# Interface changes in a minibinder against a bacterial sulfurtransferase

The starting design is a 94-residue minibinder that rests against a bacterial sulfurtransferase mainly through its first and fifth helices. All structures and binding effects described here are computed, and none has been tested by experiment.

Target sequence: MQPLQVAAGVATVGELEVIELLDRGAALVDTRVPDSRSGVSLPGAVNIPHDDIVERKGELDTARTTIVFCNGPQCPQSPDAIRKLIDAGYPASALAYYRGGLHDWATLGFPLASV

Starting design: DEEEEEEGPSGFWRRIRRRFRRLMRRLLRKFGEDEAARIAEEARARGLSARELARRLLSNPSLRRAAERIAGPSSLFEYKFRAIADAFAQYLMQ

The predicted pose of the binder on its target:
């Protein structure tokens, strides 16, 4: 199980908070590598694998919250992405960790997107 | 619930929020509204986050029973229950 807090200053969020943030225009980033995705993601997610996220951080907007997720609480990909972004100077306050990930989202019956 | 007539992402997320709320209200009725209110009040008084409350709810036998009635018996129930407890904690702390 990944820790509840992956880095100082980065909020850990649940499904309701994800929904509210997205309603307010937050970005949603699926940090899974292709082999981990099983052909589905959350609606509106952009896939930036955790290995590439520092190289591609220019695609992110520090003026809005970026929610990062992967498969679920045992999945290390989004914690890794967060730590890499922090180490590269990305503001922690602009990140949110959706720990429940794809699996909890699906378990609760929320819609998925094909990828 | 297609509020797509209002065009835009807020209609989509309102539908998802409504689905979430319906599931949580079913769970609340099985769990007990008075007990849920006491738990939420105590959690706020202690300054617990929704995540901390969820951890405590995993050991609550009334919530386990209520979740089982809604989700049904399953070899995967423990994984489902963790997700359900997390969601219920979020709902109670709103």
């Amino acid at each position: 199980m990944q820790p509840l807090q992956v880095a100082a200053g980065v909020a850990t969020v649940g499904e309701l908070e994800v929904i509210e943030l997205l309603d307010r225009g937050a970005a949603l980033v699926d940090t899974r590598v292709p082999d981990s995705r099983s052909g589905v993601s959350l609606p509106g997610a952009v896939n930036i694998p955790h290995d590439d996220i520092v190289e591609r951080k220019g695609e992110l907007d520090t003026a809005r919250t970026t929610i990062v997720f992967c498969n679920g609480p045992q999945c290390p990909q989004s914690p890794d992405a967060i730590r890499k972004l922090i180490d590269a100077g990305y503001p922690a306050s602009a990140l949110a960790y959706y720990r429940g990930g794809l699996h909890d989202w699906a378990t609760l019956g929320f819609p998925l997107a094909s990828v | 619930d297609e509020e797509e007539e209002e065009e835009g992402p807020s209609g989509f997320w309102r539908r998802i929020r409504r689905r979430f709320r319906r599931l949580m209200r079913r769970l609340l009725r099985k769990f007990g509204e008075d007990e849920a209110a006491r738990i939420a009040e105590e959690a706020r008084a202690r300054g617990l986050s929704a995540r901390e409350l969820a951890r405590r709810l995993l050991s609550n036998p009334s919530l386990r029973r209520a979740a089982e009635r809604i989700a049904g018996p399953s070899s995967l129930f423990e994984y489902k229950f963790r997700a359900i407890a997390d969601a219920f904690a979020q709902y109670l702390m709103q």

On binder helix 1, Phe12, Trp13, Ile16 and Phe20 cover a largely nonpolar patch that includes the target's Ile19, Trp105, Phe110 and Pro111. On helix 5, Arg82 forms a salt bridge with target Asp104, and Gln90 hydrogen bonds to target Glu15 and Leu16. Helix 3 contributes Arg51, beside target Leu4 and Thr12. Each mutant is made from, and compared with, the best design so far, called the incumbent.

## The helix 5 face

With Ala89→Arg and Gln90→Asp, predicted binding is greatly reduced. Binder Ala89 has no steady contact, whereas Gln90 hydrogen bonds to the side chain of target Glu15 and the backbone of Glu15 and Leu16. Aspartate is shorter and may repel that glutamate, but the mutant has no reliable pose in which to check this.

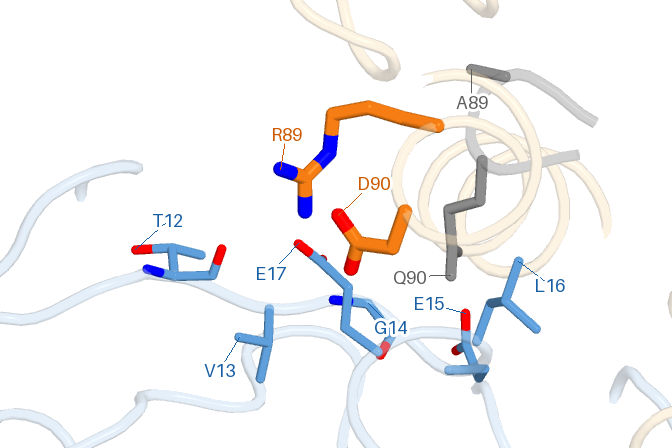
Gln90→Asp and Ala89→Arg are overlaid on the incumbent's pose, with old side chains gray, new ones orange and target residues, including Glu15 and Leu16, blue. Here and below, any dashes link polar atoms that lie close in one sampled model; the text follows the consensus of the predictions, so the two can differ.

The mutant carrying Arg82→Lys and Ala87→Gln is predicted to bind far worse. In the incumbent, Arg82 touches target Pro73 as well as Asp104, and Ala87 lies against target Leu108. The new contacts are uncertain, so a weakened salt bridge and crowding by glutamine both remain possible.

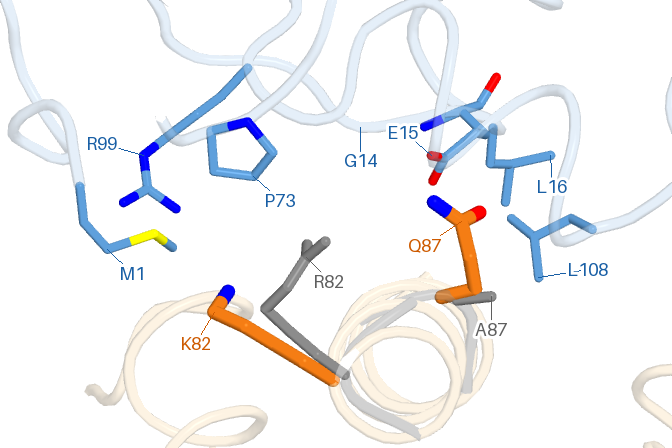
Ala87→Gln and Arg82→Lys are overlaid on the incumbent's pose near target Pro73 and Leu108.

Combining Lys80→Gln with Gln90→His sharply reduces predicted binding. Binder Lys80 originally rests on target Thr107, and the mutant cannot be placed with confidence. A rigid histidine ring may be unable to reproduce the hydrogen bonds of Gln90, although either change could be responsible.

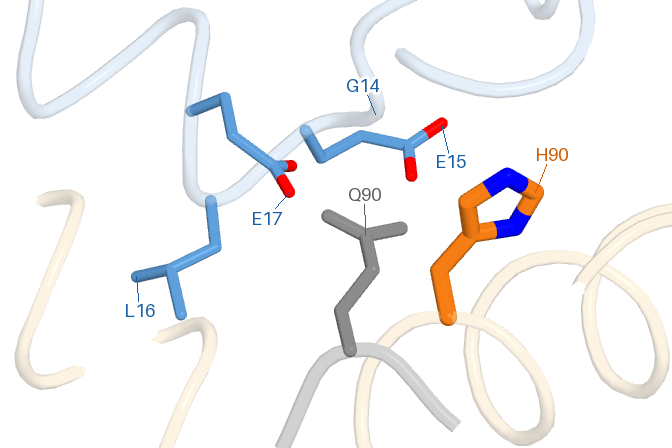
Gln90→His is shown with target Gly14 through Glu17.

Arg82→Lys alone is predicted to bind worse. Lysine keeps the positive charge but holds neither the salt bridge to target Asp104 nor the packing against Pro73. The site appears to need arginine's longer reach and broad guanidinium group.

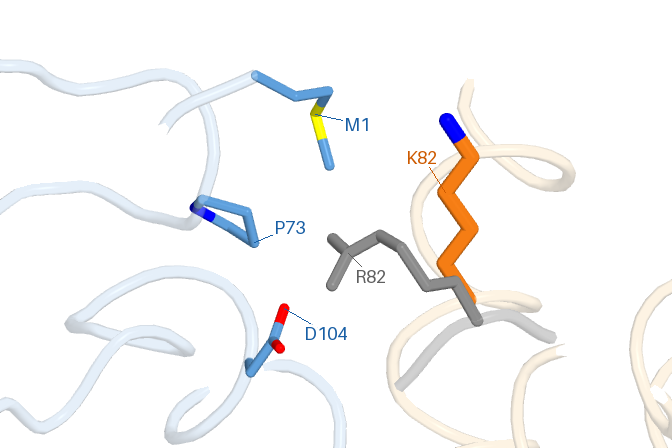
Arg82→Lys appears with target Met1, Pro73 and Asp104.

## Helices 1 and 5 and their neighbors

Predicted binding falls steeply with Ile16→Met and Phe20→Met on helix 1. Both original residues touch target Phe110, with Ile16 also meeting target Ile19 and Pro111, and Phe20 meeting target Leu16. No dependable pose emerges. Two flexible chains may fit this patch less precisely, but their separate effects are unresolved here.

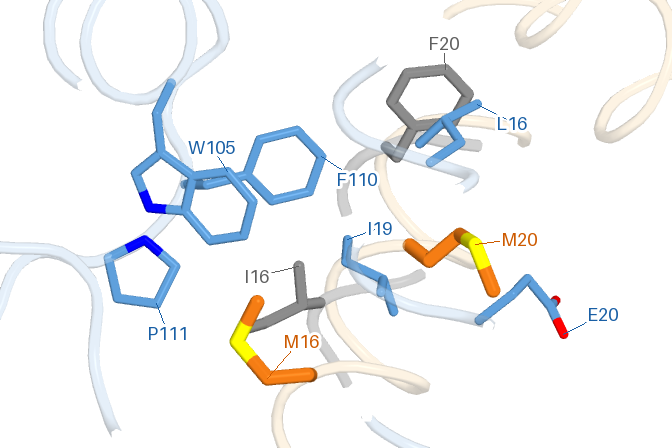
Ile16→Met and Phe20→Met are drawn with target Leu16, Ile19, Phe110 and Pro111.

Arg17→Asp with Ala83→Asp is predicted to bind much worse. Binder Arg17 forms salt bridges with target Glu20 and Asp23, while Ala83 sits against target Asp104 and Thr107. Each change brings an acid toward acidic residues, making repulsion plausible, though the mutant's placement is uncertain.

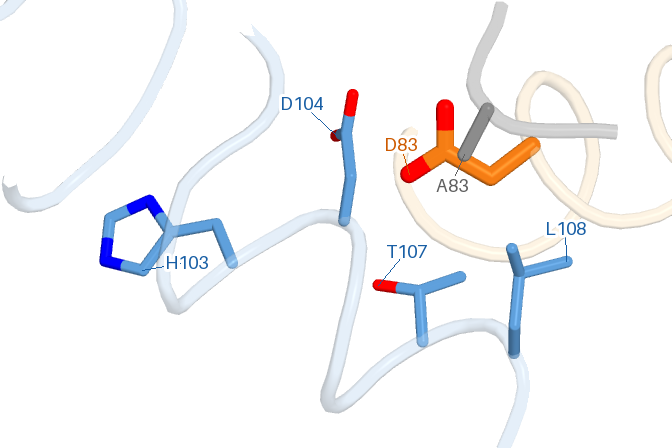
Ala83→Asp is shown beside target Asp104 and Thr107.

For Arg19→Lys plus Ala87→Asn, predicted binding is strongly reduced. Binder Arg19 originally hydrogen bonds to the backbone of target Gly109. Lysine might miss that bond, and polar asparagine might suit target Leu108 poorly, but there is no trustworthy pose to distinguish these explanations.

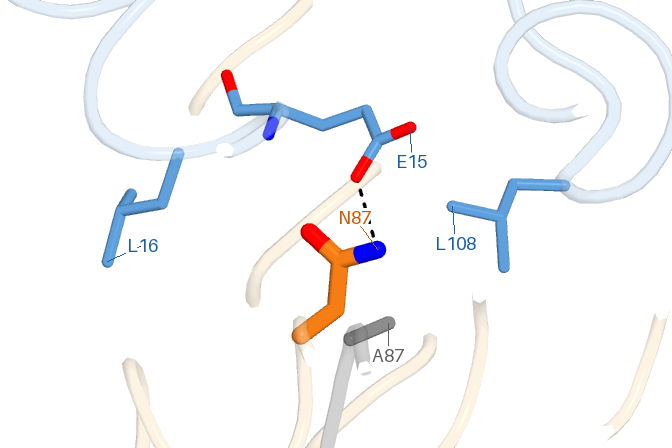
Ala87→Asn appears with target Glu15, Leu16 and Leu108.

The single change Gln90→Asn greatly reduces predicted binding. The amide remains, on a chain one carbon shorter, yet the binder no longer docks convincingly. This suggests that the hydrogen bonds to target Glu15 and Leu16 depend on glutamine's reach.

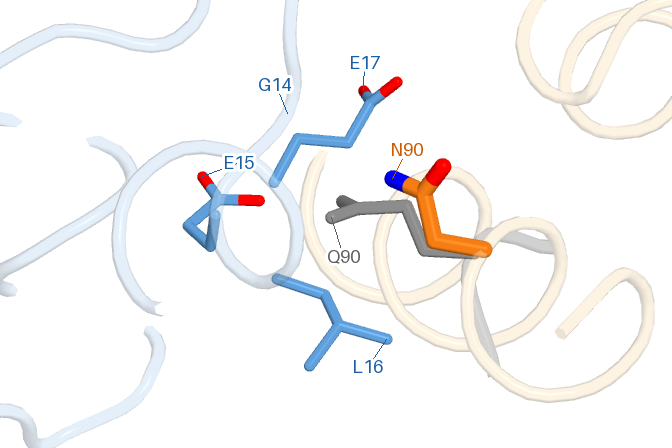
Gln90→Asn is overlaid on the incumbent's pose beside target Glu15 and Leu16.

Ala87→Ile is predicted to bind far worse. Isoleucine is chemically suited to target Leu108, which the alanine touches, but the complex becomes poorly defined. Together with the glutamine and asparagine mutants, this points to a space too tight for larger side chains.

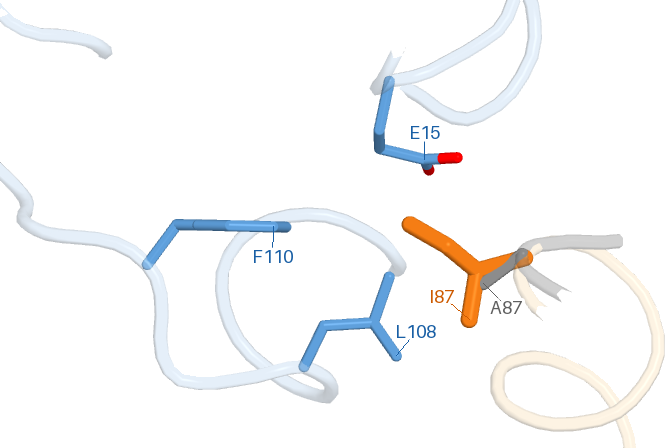
Ala87→Ile is drawn with target Glu15, Leu108 and Phe110.

When Phe20→Tyr accompanies Arg55→Glu, predicted binding is greatly reduced. Tyrosine adds a hydroxyl where the binder meets nonpolar target Leu16 and Phe110, and burying it could be costly. Arg55, on helix 3, only grazes target Leu4, but without a reliable pose its charge reversal cannot be dismissed.

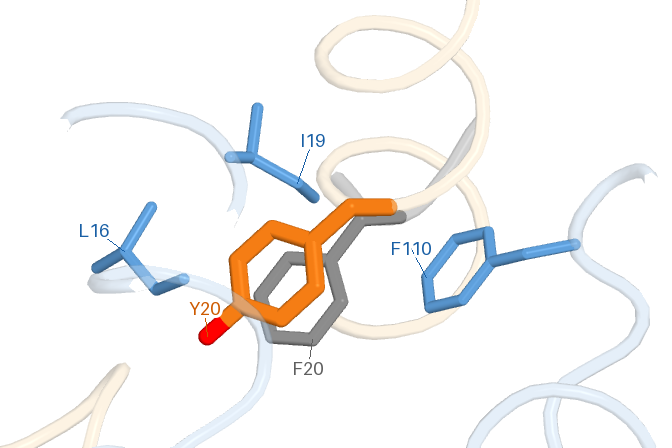
Phe20→Tyr is shown with target Leu16, Ile19 and Phe110.

Phe20→Asp and Lys80→Trp together lower predicted binding severely. The first trades a ring on the nonpolar patch for a charge, and the second adds bulk beside target Thr107. Either could disrupt the fit, and the new contacts are unresolved. The starting design remains the incumbent.

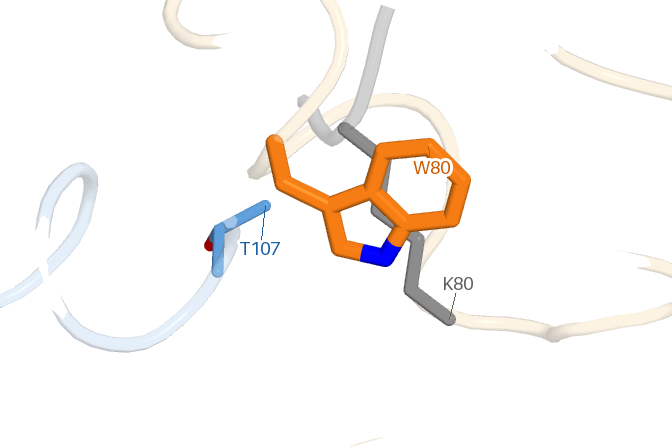
Lys80→Trp is overlaid on the incumbent's pose next to target Thr107.

## Along the target's His103–Pro111 stretch

With Leu23→Arg on helix 1, predicted binding is improved. Leucine only brushes target Leu108, whereas arginine hydrogen bonds to that residue's backbone and lies against Gly109. Carbonyl groups at the end of a helix are often free to accept hydrogen bonds, which probably suits this long donor. Although binder Asp86 now approaches the like-charged target Glu15, the mutant becomes the incumbent.

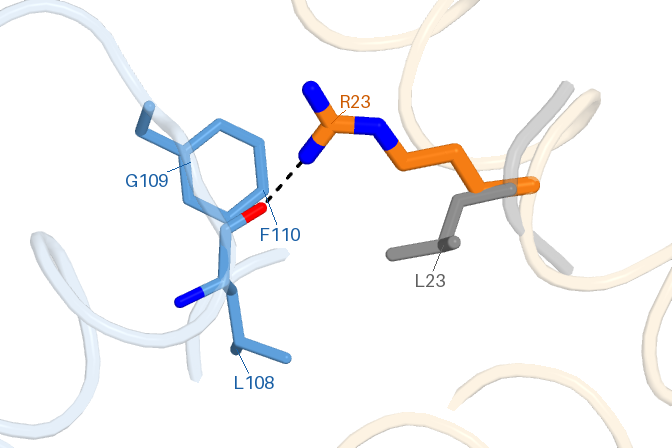
Leu23→Arg appears with target Leu108, Gly109 and Phe110.

Arg82→Phe on helix 5 is predicted to bind worse. The ring gives up the contacts with target Pro73 and Asp104 and only skims Arg99. Binder Asp86 is no longer close to target Asp104, but any relief from repulsion seems too small to replace the salt bridge.

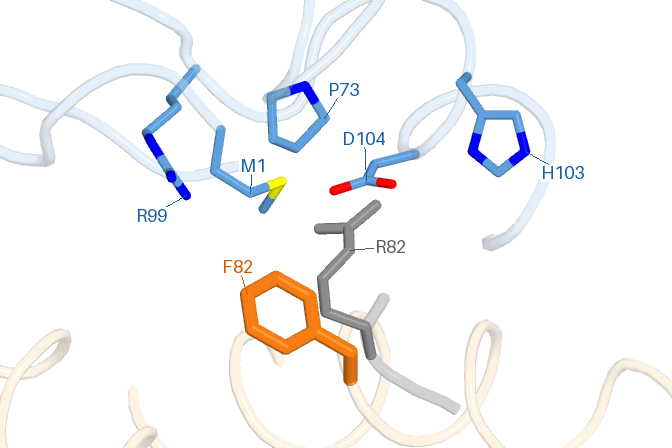
Arg82→Phe is drawn with target Pro73, Arg99 and Asp104.

Predicted binding is essentially unchanged by Ile16→Met with Leu76→Asp. Methionine meets the same target residues as isoleucine (Ile19, Phe110 and Pro111), and position 76 on helix 5 has no steady contact either way. Elsewhere, binder Trp13 loses its contact with target Pro43, and Asp86 is no longer near target Glu15. The incumbent stays.

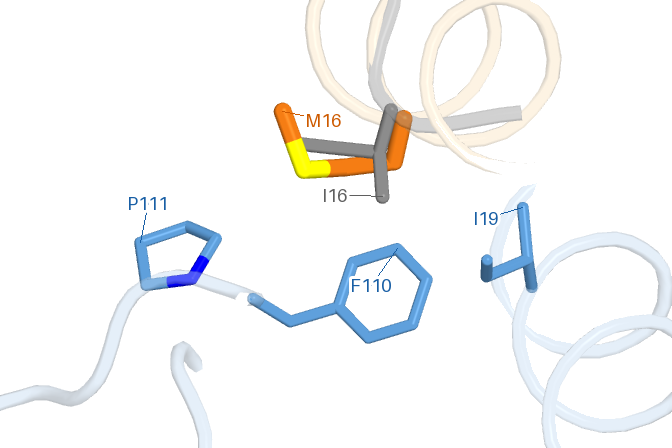
Ile16→Met is shown with target Ile19, Phe110 and Pro111.

Leu76→Asp alone also leaves predicted binding about the same and is not kept. Neither side chain engages the target steadily, which probably explains the tolerance. Binder Arg51 loses its hydrogen bond to the backbone of target Thr12 at no evident cost.

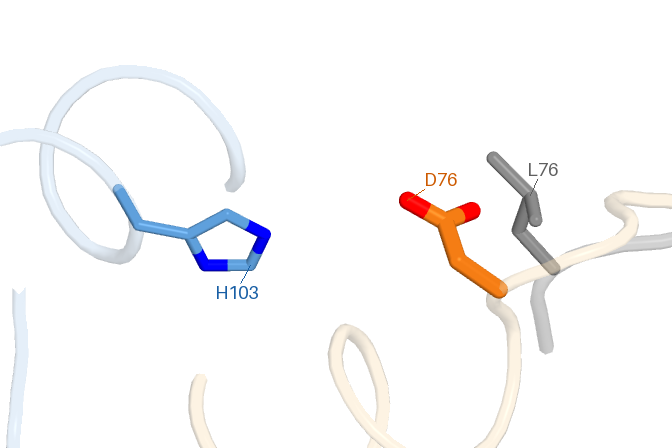
Leu76→Asp appears with target His103.

## Helix 3 and the two main faces

The mutant with Arg19→Glu and Arg51→Leu is predicted to bind better, and both changes are carried forward. By now binder Arg19 makes only glancing contact with target Gly109, and glutamate has no steady partner. On helix 3, leucine keeps the packing against target Leu4 and Thr12 but gives up the Thr12 backbone bond and a salt bridge to Glu17. Binder Asp86 also moves away from target Glu15, but the contacts do not clearly explain the gain.

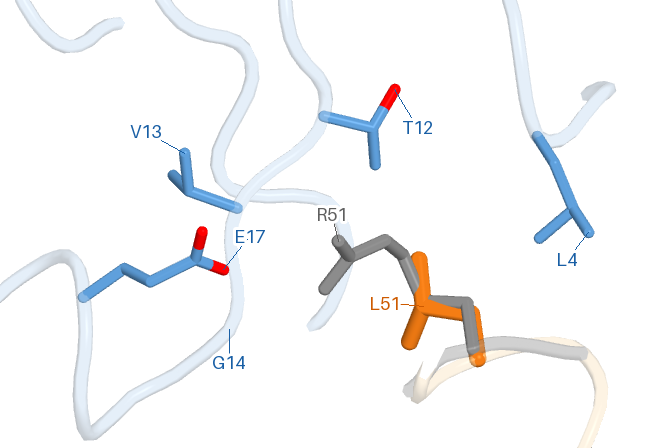
Arg51→Leu is drawn with target Leu4, Thr12 and Glu17.

Arg21→Gln with Gln90→Val greatly reduces predicted binding. Position 21 on helix 1 has no steady contact before or after. Valine touches target Leu16, but its side chain cannot form glutamine's hydrogen bonds to Glu15 and Leu16, making their loss the likelier cause.

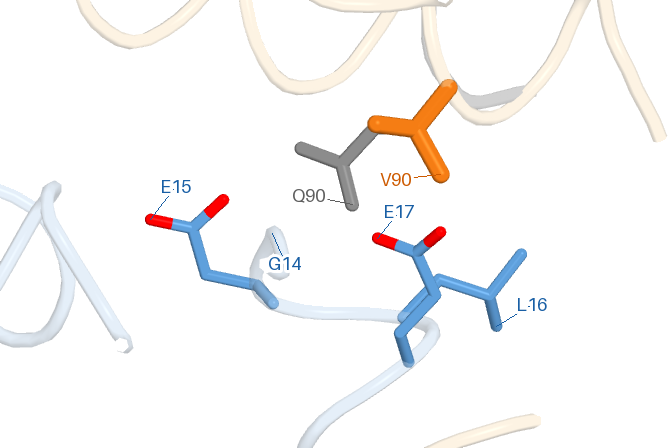
Gln90→Val is shown with target Gly14 through Glu17.

Predicted binding is reduced by Leu51→Gln together with Arg82→Lys. Glutamine keeps leucine's packing and restores the backbone bond to target Thr12. Lysine merely brushes target Met1, losing arginine's contacts with Pro73 and Asp104 and a hydrogen bond to His103. That loss probably dominates, given the result for Arg82→Lys alone.

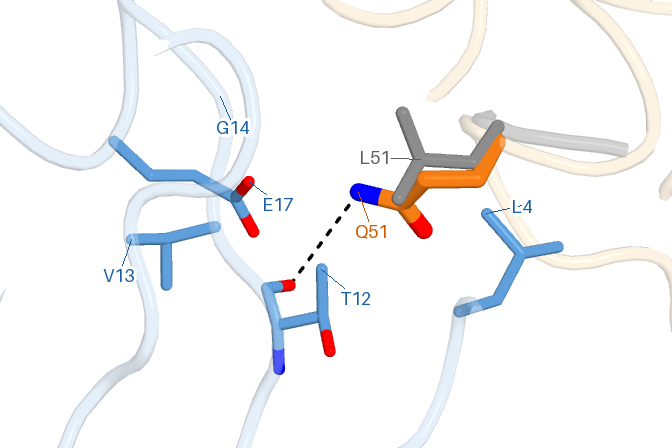
Leu51→Gln appears with target Leu4, Thr12 and Glu17.

Pairing Ile16→Met with Arg21→His improves predicted binding and gives a new incumbent. Methionine retains isoleucine's contacts and also reaches target Trp105, while histidine lightly touches target Leu16. Binder Arg23 gains contact with target Phe110, although Arg17 loses its salt bridge to target Asp23 and Leu51 leaves target Thr12. Fuller nonpolar packing may explain the gain, but Ile16→Met brings none alongside Leu76→Asp, so it cannot take sole credit.

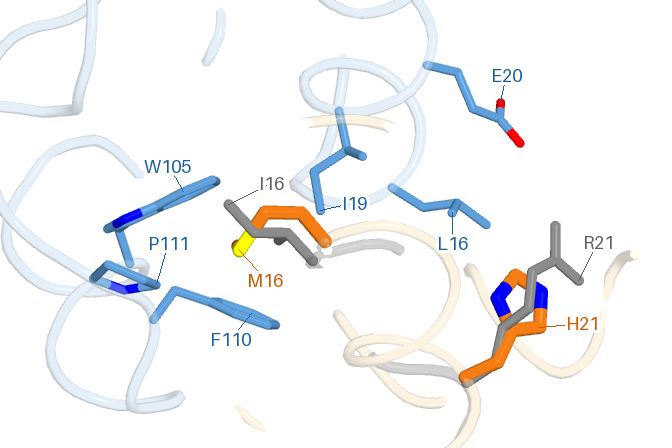
Ile16→Met and Arg21→His are drawn with target Leu16, Ile19, Trp105 and Phe110.

## The whole interface

This last incumbent is the best design overall. It carries Ile16→Met, Arg19→Glu, Arg21→His, Leu23→Arg and Arg51→Leu, has a confidently modeled interface, and is predicted to bind far better than the starting design.

Final design: DEEEEEEGPSGFWRRMRREFHRRMRRLLRKFGEDEAARIAEEARARGLSALELARRLLSNPSLRRAAERIAGPSSLFEYKFRAIADAFAQYLMQ

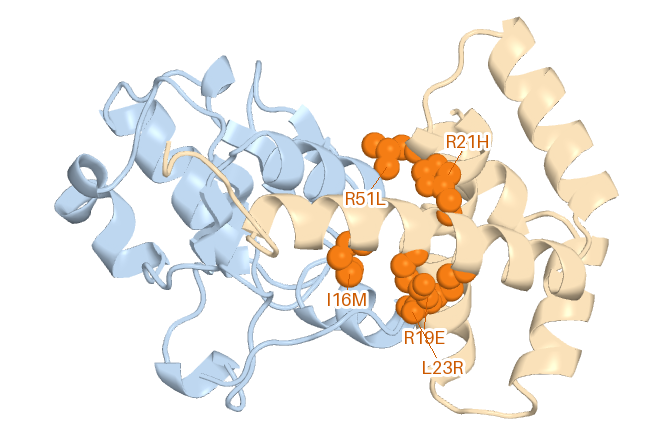
The final complex is shown with the target pale blue, the binder pale orange and the changed side chains as orange spheres.

The predictions favor a nonpolar helix 1 face over the target's Ile19, Trp105 and Phe110 patch, with phenylalanine at binder position 20 and methionine or isoleucine at 16. Phe12 and Trp13 complete that face but are never varied. At its borders, the favored design uses Arg17 to pair with target Glu20 and Arg23 to hydrogen bond to the backbone of target Leu108 and Gly109.

On helix 5, the predictions favor precise reach and size: arginine at 82 for target Asp104, glutamine at 90 for target Glu15 and Leu16, and alanine at 87 and probably 83. Binder position 76 is more tolerant, and position 51 accepts leucine in place of arginine. They argue against shortening Gln90, enlarging Ala87 or replacing Arg82 even with lysine, and, less directly, against polar groups at position 20 or new acids facing the target's acidic residues.